The surface that this binder covered was built almost entirely from helices, with leucine, isoleucine, methionine and aromatic side chains interspersed with polar and charged ones. It belonged to a DUF1825 domain-containing protein from Kyanoviridae.

Target sequence: MSFLDSEYVRASLVDIHELQEDIYKDVMRFPHMTDTEKYEHISKLEELLEKQKIMYTRVALSDDPEAIQIKENIVDAAKMLGVPGEVDPGTLFDSMYQTITRLKGMLEETLDD

The starting design was a minibinder of 63 residues, folded into two helices, of which the first supplied most of the interface.

Starting sequence: MSKKKKKILIKIVEAIAELIAILRVIYPAMVGPLTKEELKKLYKKYKKIMKKIIKKLEKELNQ

Folding the sequences together gives this model.
Amino acid sequence: MSFLDSEYVRASLVDIHELQEDIYKDVMRFPHMTDTEKYEHISKLEELLEKQKIMYTRVALSDDPEAIQIKENIVDAAKMLGVPGEVDPGTLFDSMYQTITRLKGMLEETLDD
Amino acid sequence: MSKKKKKILIKIVEAIAELIAILRVIYPAMVGPLTKEELKKLYKKYKKIMKKIIKKLEKELNQ
Repeated sequence: MSFLDSEYVRASLVDIHELQEDIYKDVMRFPHMTDTEKYEHISKLEELLEKQKIMYTRVALSDDPEAIQIKENIVDAAKMLGVPGEVDPGTLFDSMYQTITRLKGMLEETLDD
Repeated sequence: MSKKKKKILIKIVEAIAELIAILRVIYPAMVGPLTKEELKKLYKKYKKIMKKIIKKLEKELNQ
């Protein structure tokens, strides 16, 4: 059984795809969202990041030849992206988490008390 | 909306768009064998799309 034949892996990939499309289609609307909607949008982005990080971890821990190839593809993508700092996938995910934390702080600055 | 608030919101959208572009490149790398050139093309494609979105938002907010 290959790595991609796992029902869990396939369901997780479907979840990731659907969440990406939800987030992408709403980004144009972000400035017009209510404060609650803005927080929910950033929370969806955080959830997407978590799901992709978990999938990367599962890929990285698998001995399956298919997963080894997938890991190499993800490593290559991370090196190409180089955002910010070192370009291994773990560092890339950590930098994106830091960005999300900063976004929440910036959003707080736009709120009226 | 104040000028400061508009600037902060545009910066937030810029950062969100960059994260989305990165994550949309990582996803295809997970689901199938793409070459390094194909991944590079996708990243450039998504970045261009996001830059256009930012330009549209800047125009809309500055009306």

All structures and outcomes here were computed rather than measured, with each effect resting on how a structure prediction model rated the interface. In each round, mutations were made in the running best, which at first was the starting design.

Round 1 changed Ile8 to Ser and Leu9 to Ala, early in the binder's first helix. Ile8 had rested against the target's Met106 and Thr110, and Leu9 against its Pro31, Lys38 and Thr110. With these mutations, the binder was predicted to bind less tightly, and both were dropped. Ser8 only grazed its old partners, Ala9 had no consistent contact, and the binder's Ile12 lost the target's Leu107. Shortening two adjacent hydrophobic side chains probably left this patch poorly covered, although their effects could not be separated.

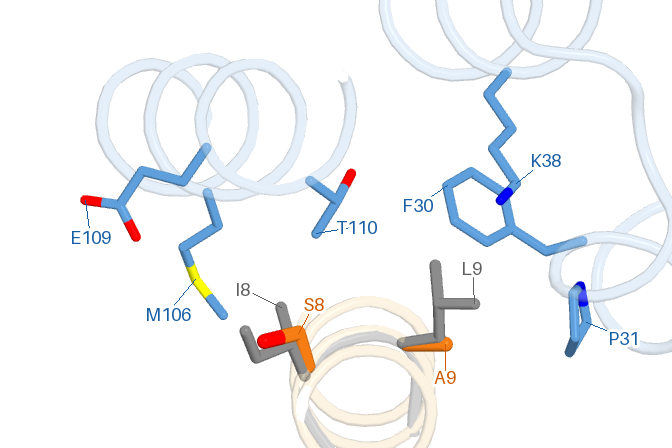
Ile8 to Ser and Leu9 to Ala near target Pro31, Lys38, Met106 and Thr110, with old side chains in gray, new ones in orange and target residues in blue. These views use one predicted model apiece and draw its polar contacts as dashes; the text follows the consensus of the predictions, so the two can differ.

Round 2 changed Leu9 to His and Pro33 to Asn. Leu9 had touched the target's Pro31, Lys38 and Thr110, while Pro33, in the loop between the binder's helices, had only brushed the target's Asn73. As far as predicted binding went, the pair was beneficial, and it entered the running best. His9 kept Pro31 and Thr110, reached the target's Phe30 and formed a hydrogen bond to Lys38. Asn33 made no lasting contact. Histidine offers both a flat ring and polar nitrogens, which plausibly suited this mixed patch, but neither mutation was tested alone.

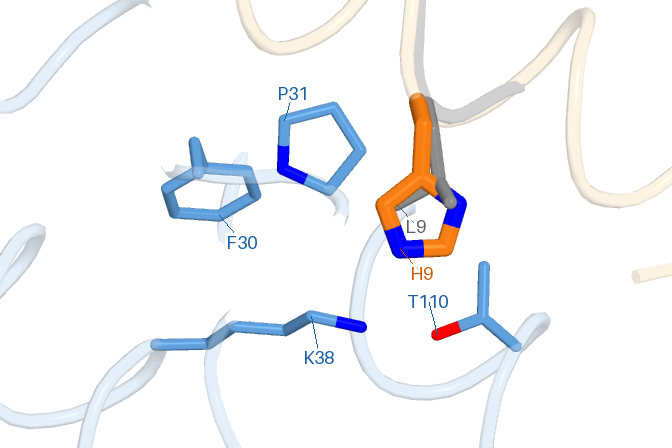
Leu9 to His, with target Phe30, Pro31, Lys38 and Thr110.

Round 3 changed Ile12 to Phe and Leu57 to Gly. Ile12 had sat among the target's Phe30, Leu103, Met106 and Leu107, and Leu57, on the second helix, had covered the target's Met28 and Pro31. From what the model said, these mutations likely diminished binding greatly, so neither was kept. Phe12 retained the old partners and added the target's Ile42, but the binder's Lys5, Ile8 and His9 each lost a contact, and Gly57 scarcely reached Pro31. The larger ring may have displaced its neighbours, or glycine may have cost both packing and helix stability.

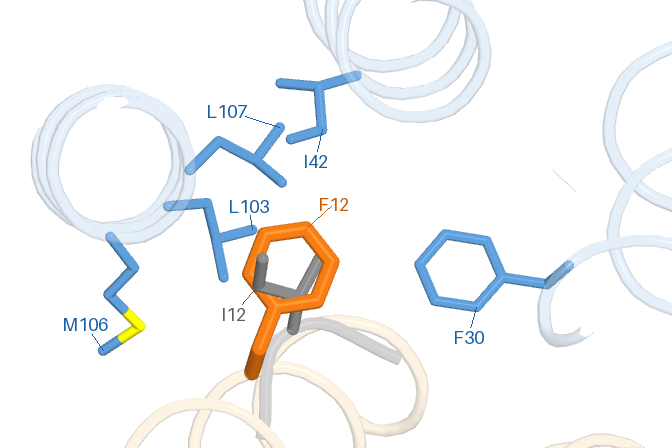
Ile12 to Phe, with target Phe30, Ile42, Leu103, Met106 and Leu107.

Round 4 changed Ile8 to Tyr, Val13 to Met and Ile22 to Val, all on the first helix. On the target, Ile8 had touched Met106, Glu109 and Thr110, Val13 had touched Phe30 and Pro31, and Ile22 had touched Leu81, Leu92 and Met96. Under these mutations, modelled binding was far worse, and the running best stood. Tyr8 formed a hydrogen bond to the Met106 backbone but lost Glu109, Met13 lost Pro31, and Val22 kept the same partners. The binder's Lys5 and His9 also lost contacts, which suggested crowding from the added bulk at positions 8 and 13 without singling out any mutation.

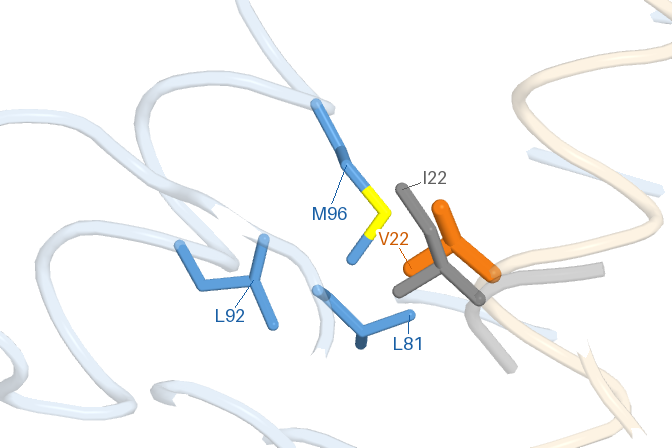
Ile22 to Val, with target Leu81, Leu92 and Met96.

Round 5 changed the binder's Ile16 to Gln, midway along the first helix, where it had met the target's Val27, Phe30 and Leu45. With this mutation, the binder was predicted to bind about as tightly, and isoleucine stayed. Gln16 formed a hydrogen bond to the target's His41 and lay against its Ile42, Leu45 and Leu103. Burying an amide usually costs energy, and the polar partner may have repaid that cost.

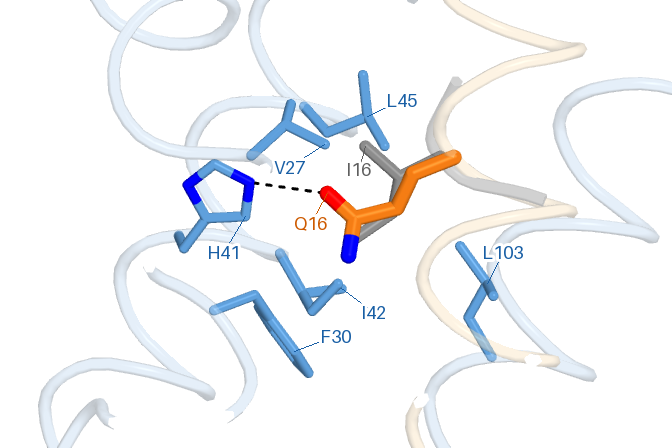
Ile16 to Gln, with target Val27, Phe30, His41, Ile42, Leu45 and Leu103.

Round 6 changed Ile8 to Lys, where the isoleucine had lain against the target's Met106, Glu109 and Thr110. For computed binding, the mutation was detrimental, and it was discarded. Yet Lys8 made a salt bridge with Glu109 and hydrogen bonds to Thr110 and the Met106 backbone. Such bonds compete with water, so they may have been worth less than the fit of a compact hydrophobic side chain.

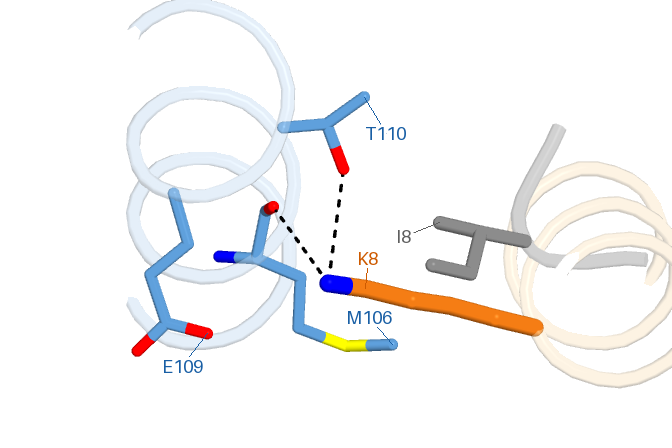
Ile8 to Lys, with target Met106, Glu109 and Thr110.

Round 7 changed Leu23 to Ser and Leu61 to Val. Leu23, on the first helix, had nestled among the target's Leu48, Gln52 and Met96, with a backbone hydrogen bond to Gln52. Leu61, near the binder's C terminus, had touched the target's Pro31. According to the model, the pair likely diminished binding, and it was set aside. Ser23 formed hydrogen bonds to the target's Gln20 and Gln52 but gave up Leu48 and Met96, while Val61 no longer held Pro31. Lost hydrophobic packing at either site could have been responsible.

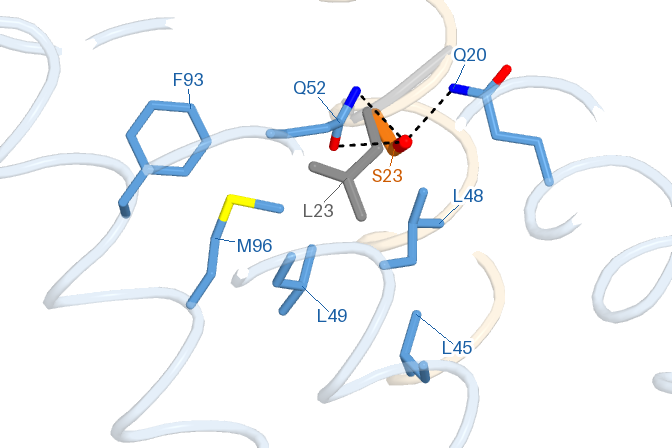
Leu23 to Ser, with target residues including Gln20, Leu48, Gln52 and Met96.

Round 8 changed Val13 to Ile and Leu61 to Gln. Both old residues had touched the target's Pro31, and Val13 its Phe30 as well. Under this pair, predicted binding was much worse, and neither mutation was retained. Ile13 kept the same partners, but Gln61 had no stable contact. The binder's His9 came away from Phe30 and Pro31, and its Ile16 from the target's Val27. As in round 4, a larger residue at position 13 may have disturbed its neighbours, though Gln61 could also have contributed.

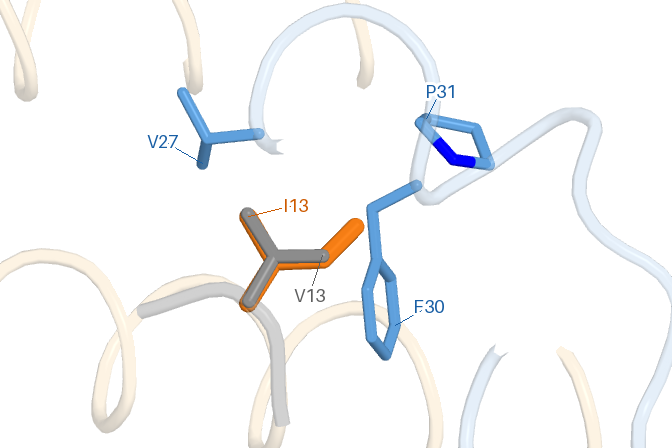
Val13 to Ile, with target Val27, Phe30 and Pro31.

Round 9 changed Ala17 to Leu, at a position on the first helix that had made no consistent contact with the target. With leucine there, the binder appeared in the model to bind more tightly, and this design became the running best. Leu17 reached the target's Tyr24 and Val27. Nearby, the binder's Val13 traded the target's Pro31 for Val27, and the binder's Met50 lost Tyr24. The longer side chain probably covered hydrophobic surface beyond the reach of alanine.

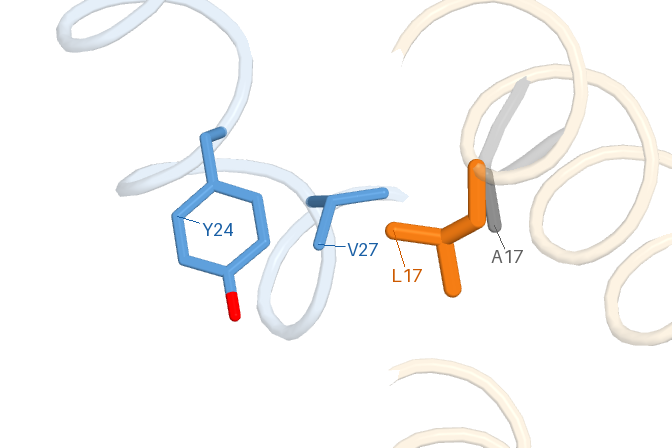
Ala17 to Leu, with target Tyr24 and Val27.

Round 10 changed Ile20 to Leu, one helical turn further on, where the isoleucine had touched the target's Ile23 and Tyr24. As far as modelled binding went, the mutation was beneficial, and it was carried forward. Leu20 had the same partners, and the binder's Arg24 gained contact with the target's Gln20. The contacts explained little, but leucine branches further from the backbone and favors helices more, and either property may have helped.

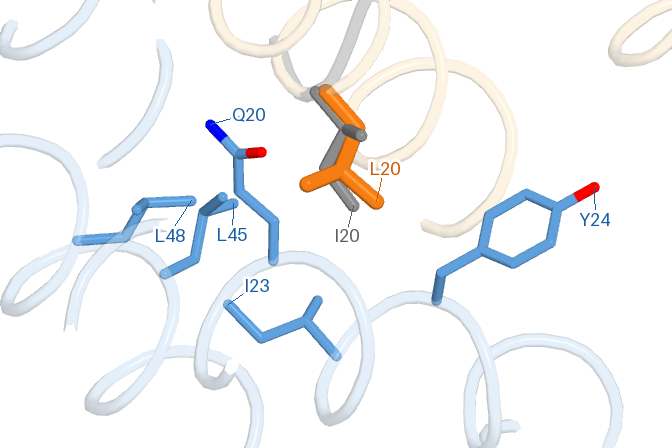
Ile20 to Leu, with target Gln20, Ile23, Tyr24, Leu45 and Leu48.

Round 11 changed Lys5 to Glu, near the binder's N terminus. Lys5 had leaned on the target's Thr110, bonded to that residue's backbone and formed a salt bridge with the target's Asp112. From what the model said, reversing the charge likely had little effect on binding, and lysine remained. Glu5 lost both bonds and only skimmed Thr110. These interactions lay at the end of the target chain, where water and mobility presumably made them worth little.

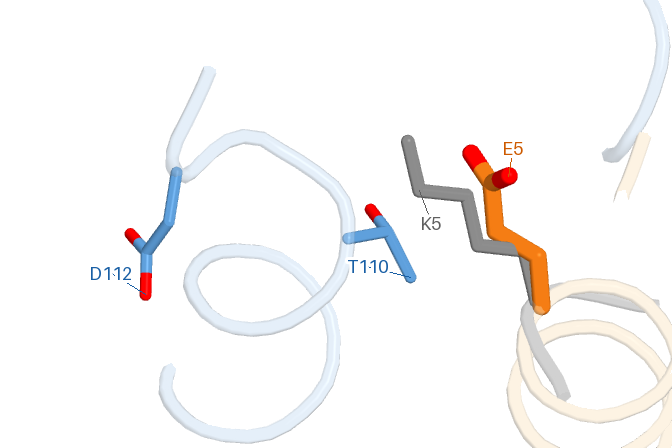
Lys5 to Glu, with target Thr110 and Asp112.

Round 12 changed Lys40 to Trp on the second helix, where the lysine had rested on the target's Met80. Under this mutation, predicted binding was essentially unaffected, and the running best did not change. Trp40 also touched only Met80, so the large ring apparently found little more to cover.

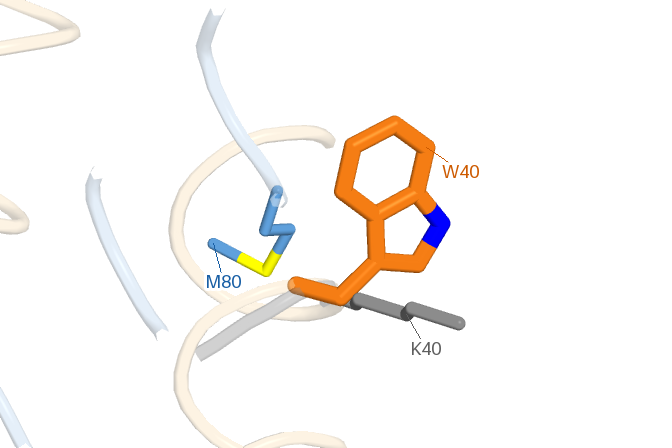
Lys40 to Trp, with target Met80.

Round 13 changed Leu61 to Met, where the leucine had lain on the target's Pro31. With methionine, the binder was expected to bind about as tightly, and leucine was retained. Met61 still touched Pro31, and contacts shifted modestly elsewhere. One long hydrophobic side chain seemed able to stand in for another.

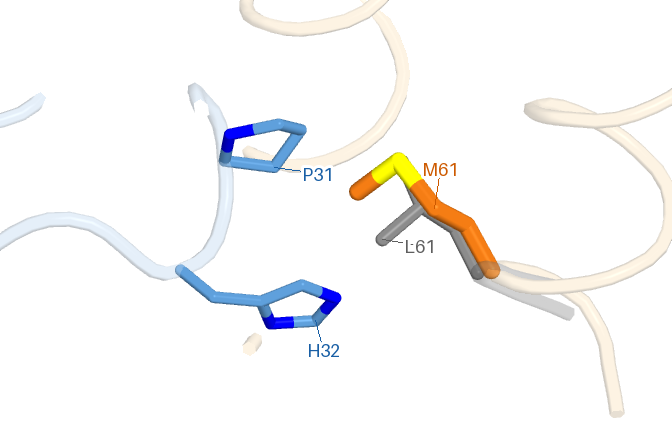
Leu61 to Met, with target Pro31 and His32.

Round 14 changed Ile26 to Ser, late in the first helix. Ile26 had made only glancing contact with the target's Gln52, Leu81, Leu92 and Met96. In terms of predicted binding, the mutation was detrimental, and it was rejected. The binder was modelled in a different placement, with Ser26 against the target's Phe30 and hydrogen bonded to its His41. Isoleucine may have helped seat the helix in a largely hydrophobic region, although the rearrangement made any local explanation uncertain.

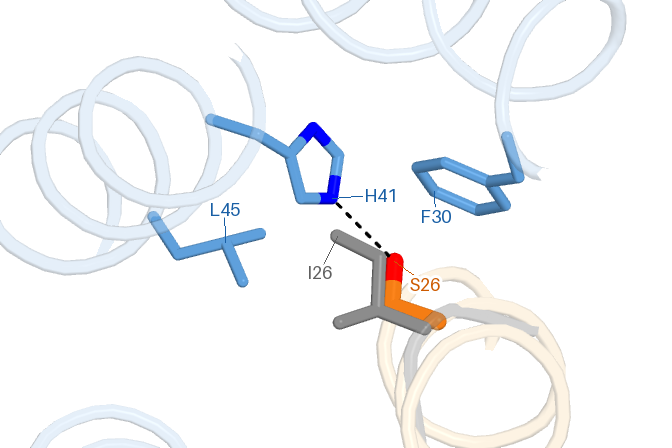
Ile26 to Ser, with the old binder laid onto the new placement beside target Phe30, His41 and Leu45.

Round 15 changed Glu60 to Met, late in the second helix, where the glutamate had just brushed the target's Met28. By the model's account, this likely left binding about the same, and glutamate stayed. Met60 settled against Met28, but extra packing at the rim of the interface probably counted for little.

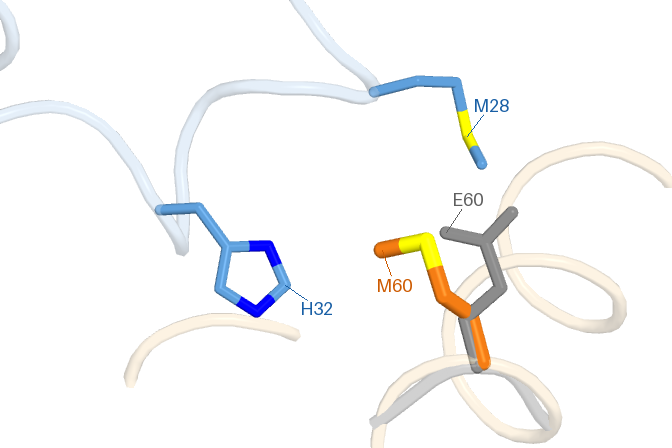
Glu60 to Met, with target Met28 and His32.

Round 16 changed Leu23 to Met, Lys36 to Ile and Ile49 to Ala. Leu23 had sat against the target's Leu48, Gln52 and Met96, with backbone hydrogen bonds to Gln20 and Gln52. On the second helix, Lys36 had grazed the target's Asp76 and Met80, and Ile49 its Tyr24. Under these mutations, computed binding was better, and all three entered the running best. Met23 lost the bond to Gln20 but kept the other contacts and reached the target's Leu49. Ile36 lay more fully on Asp76 and Met80, while Ala49 still only grazed Tyr24. Closer packing at position 23 or 36 was a plausible cause, though no mutation was isolated.

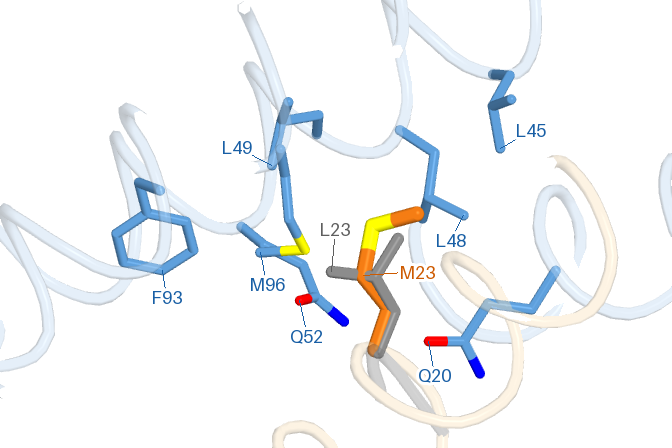
Leu23 to Met, with target residues including Leu48, Leu49, Gln52 and Met96.

That design was the best overall, with a confidently modelled interface and far better predicted binding than the start. It carried Leu9 to His, Ala17 to Leu, Ile20 to Leu, Leu23 to Met, Pro33 to Asn, Lys36 to Ile and Ile49 to Ala.

Final sequence: MSKKKKKIHIKIVEAILELLAIMRVIYPAMVGNLTIEELKKLYKKYKKAMKKIIKKLEKELNQ

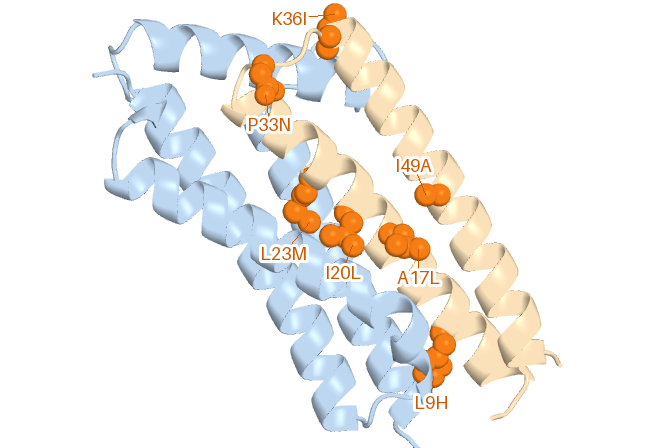
The whole final complex, with the target in pale blue, the binder in pale orange and side chains that differ from the start as orange spheres.

Against this target, the predictions favored a first helix with a continuous face of medium-sized hydrophobic side chains. The clearest evidence supported leucine at binder positions 17 and 20, around the target's Tyr24, and keeping isoleucine at 8 and 26. Combined mutations also pointed to histidine at 9, beside the target's Lys38, and methionine at 23, beside its Leu48, Leu49 and Met96. Binder position 16 tolerated a glutamine that found a polar partner, and 61 accepted leucine or methionine, while the mutations tried at 5, 40 and 60 made little difference. The predictions disfavored lysine at 8 and serine at 26, even with new hydrogen bonds. Less certainly, since these came in combinations, they argued against enlarging 12 or 13 and against cutting 9, 23 or 57 down to a very small residue.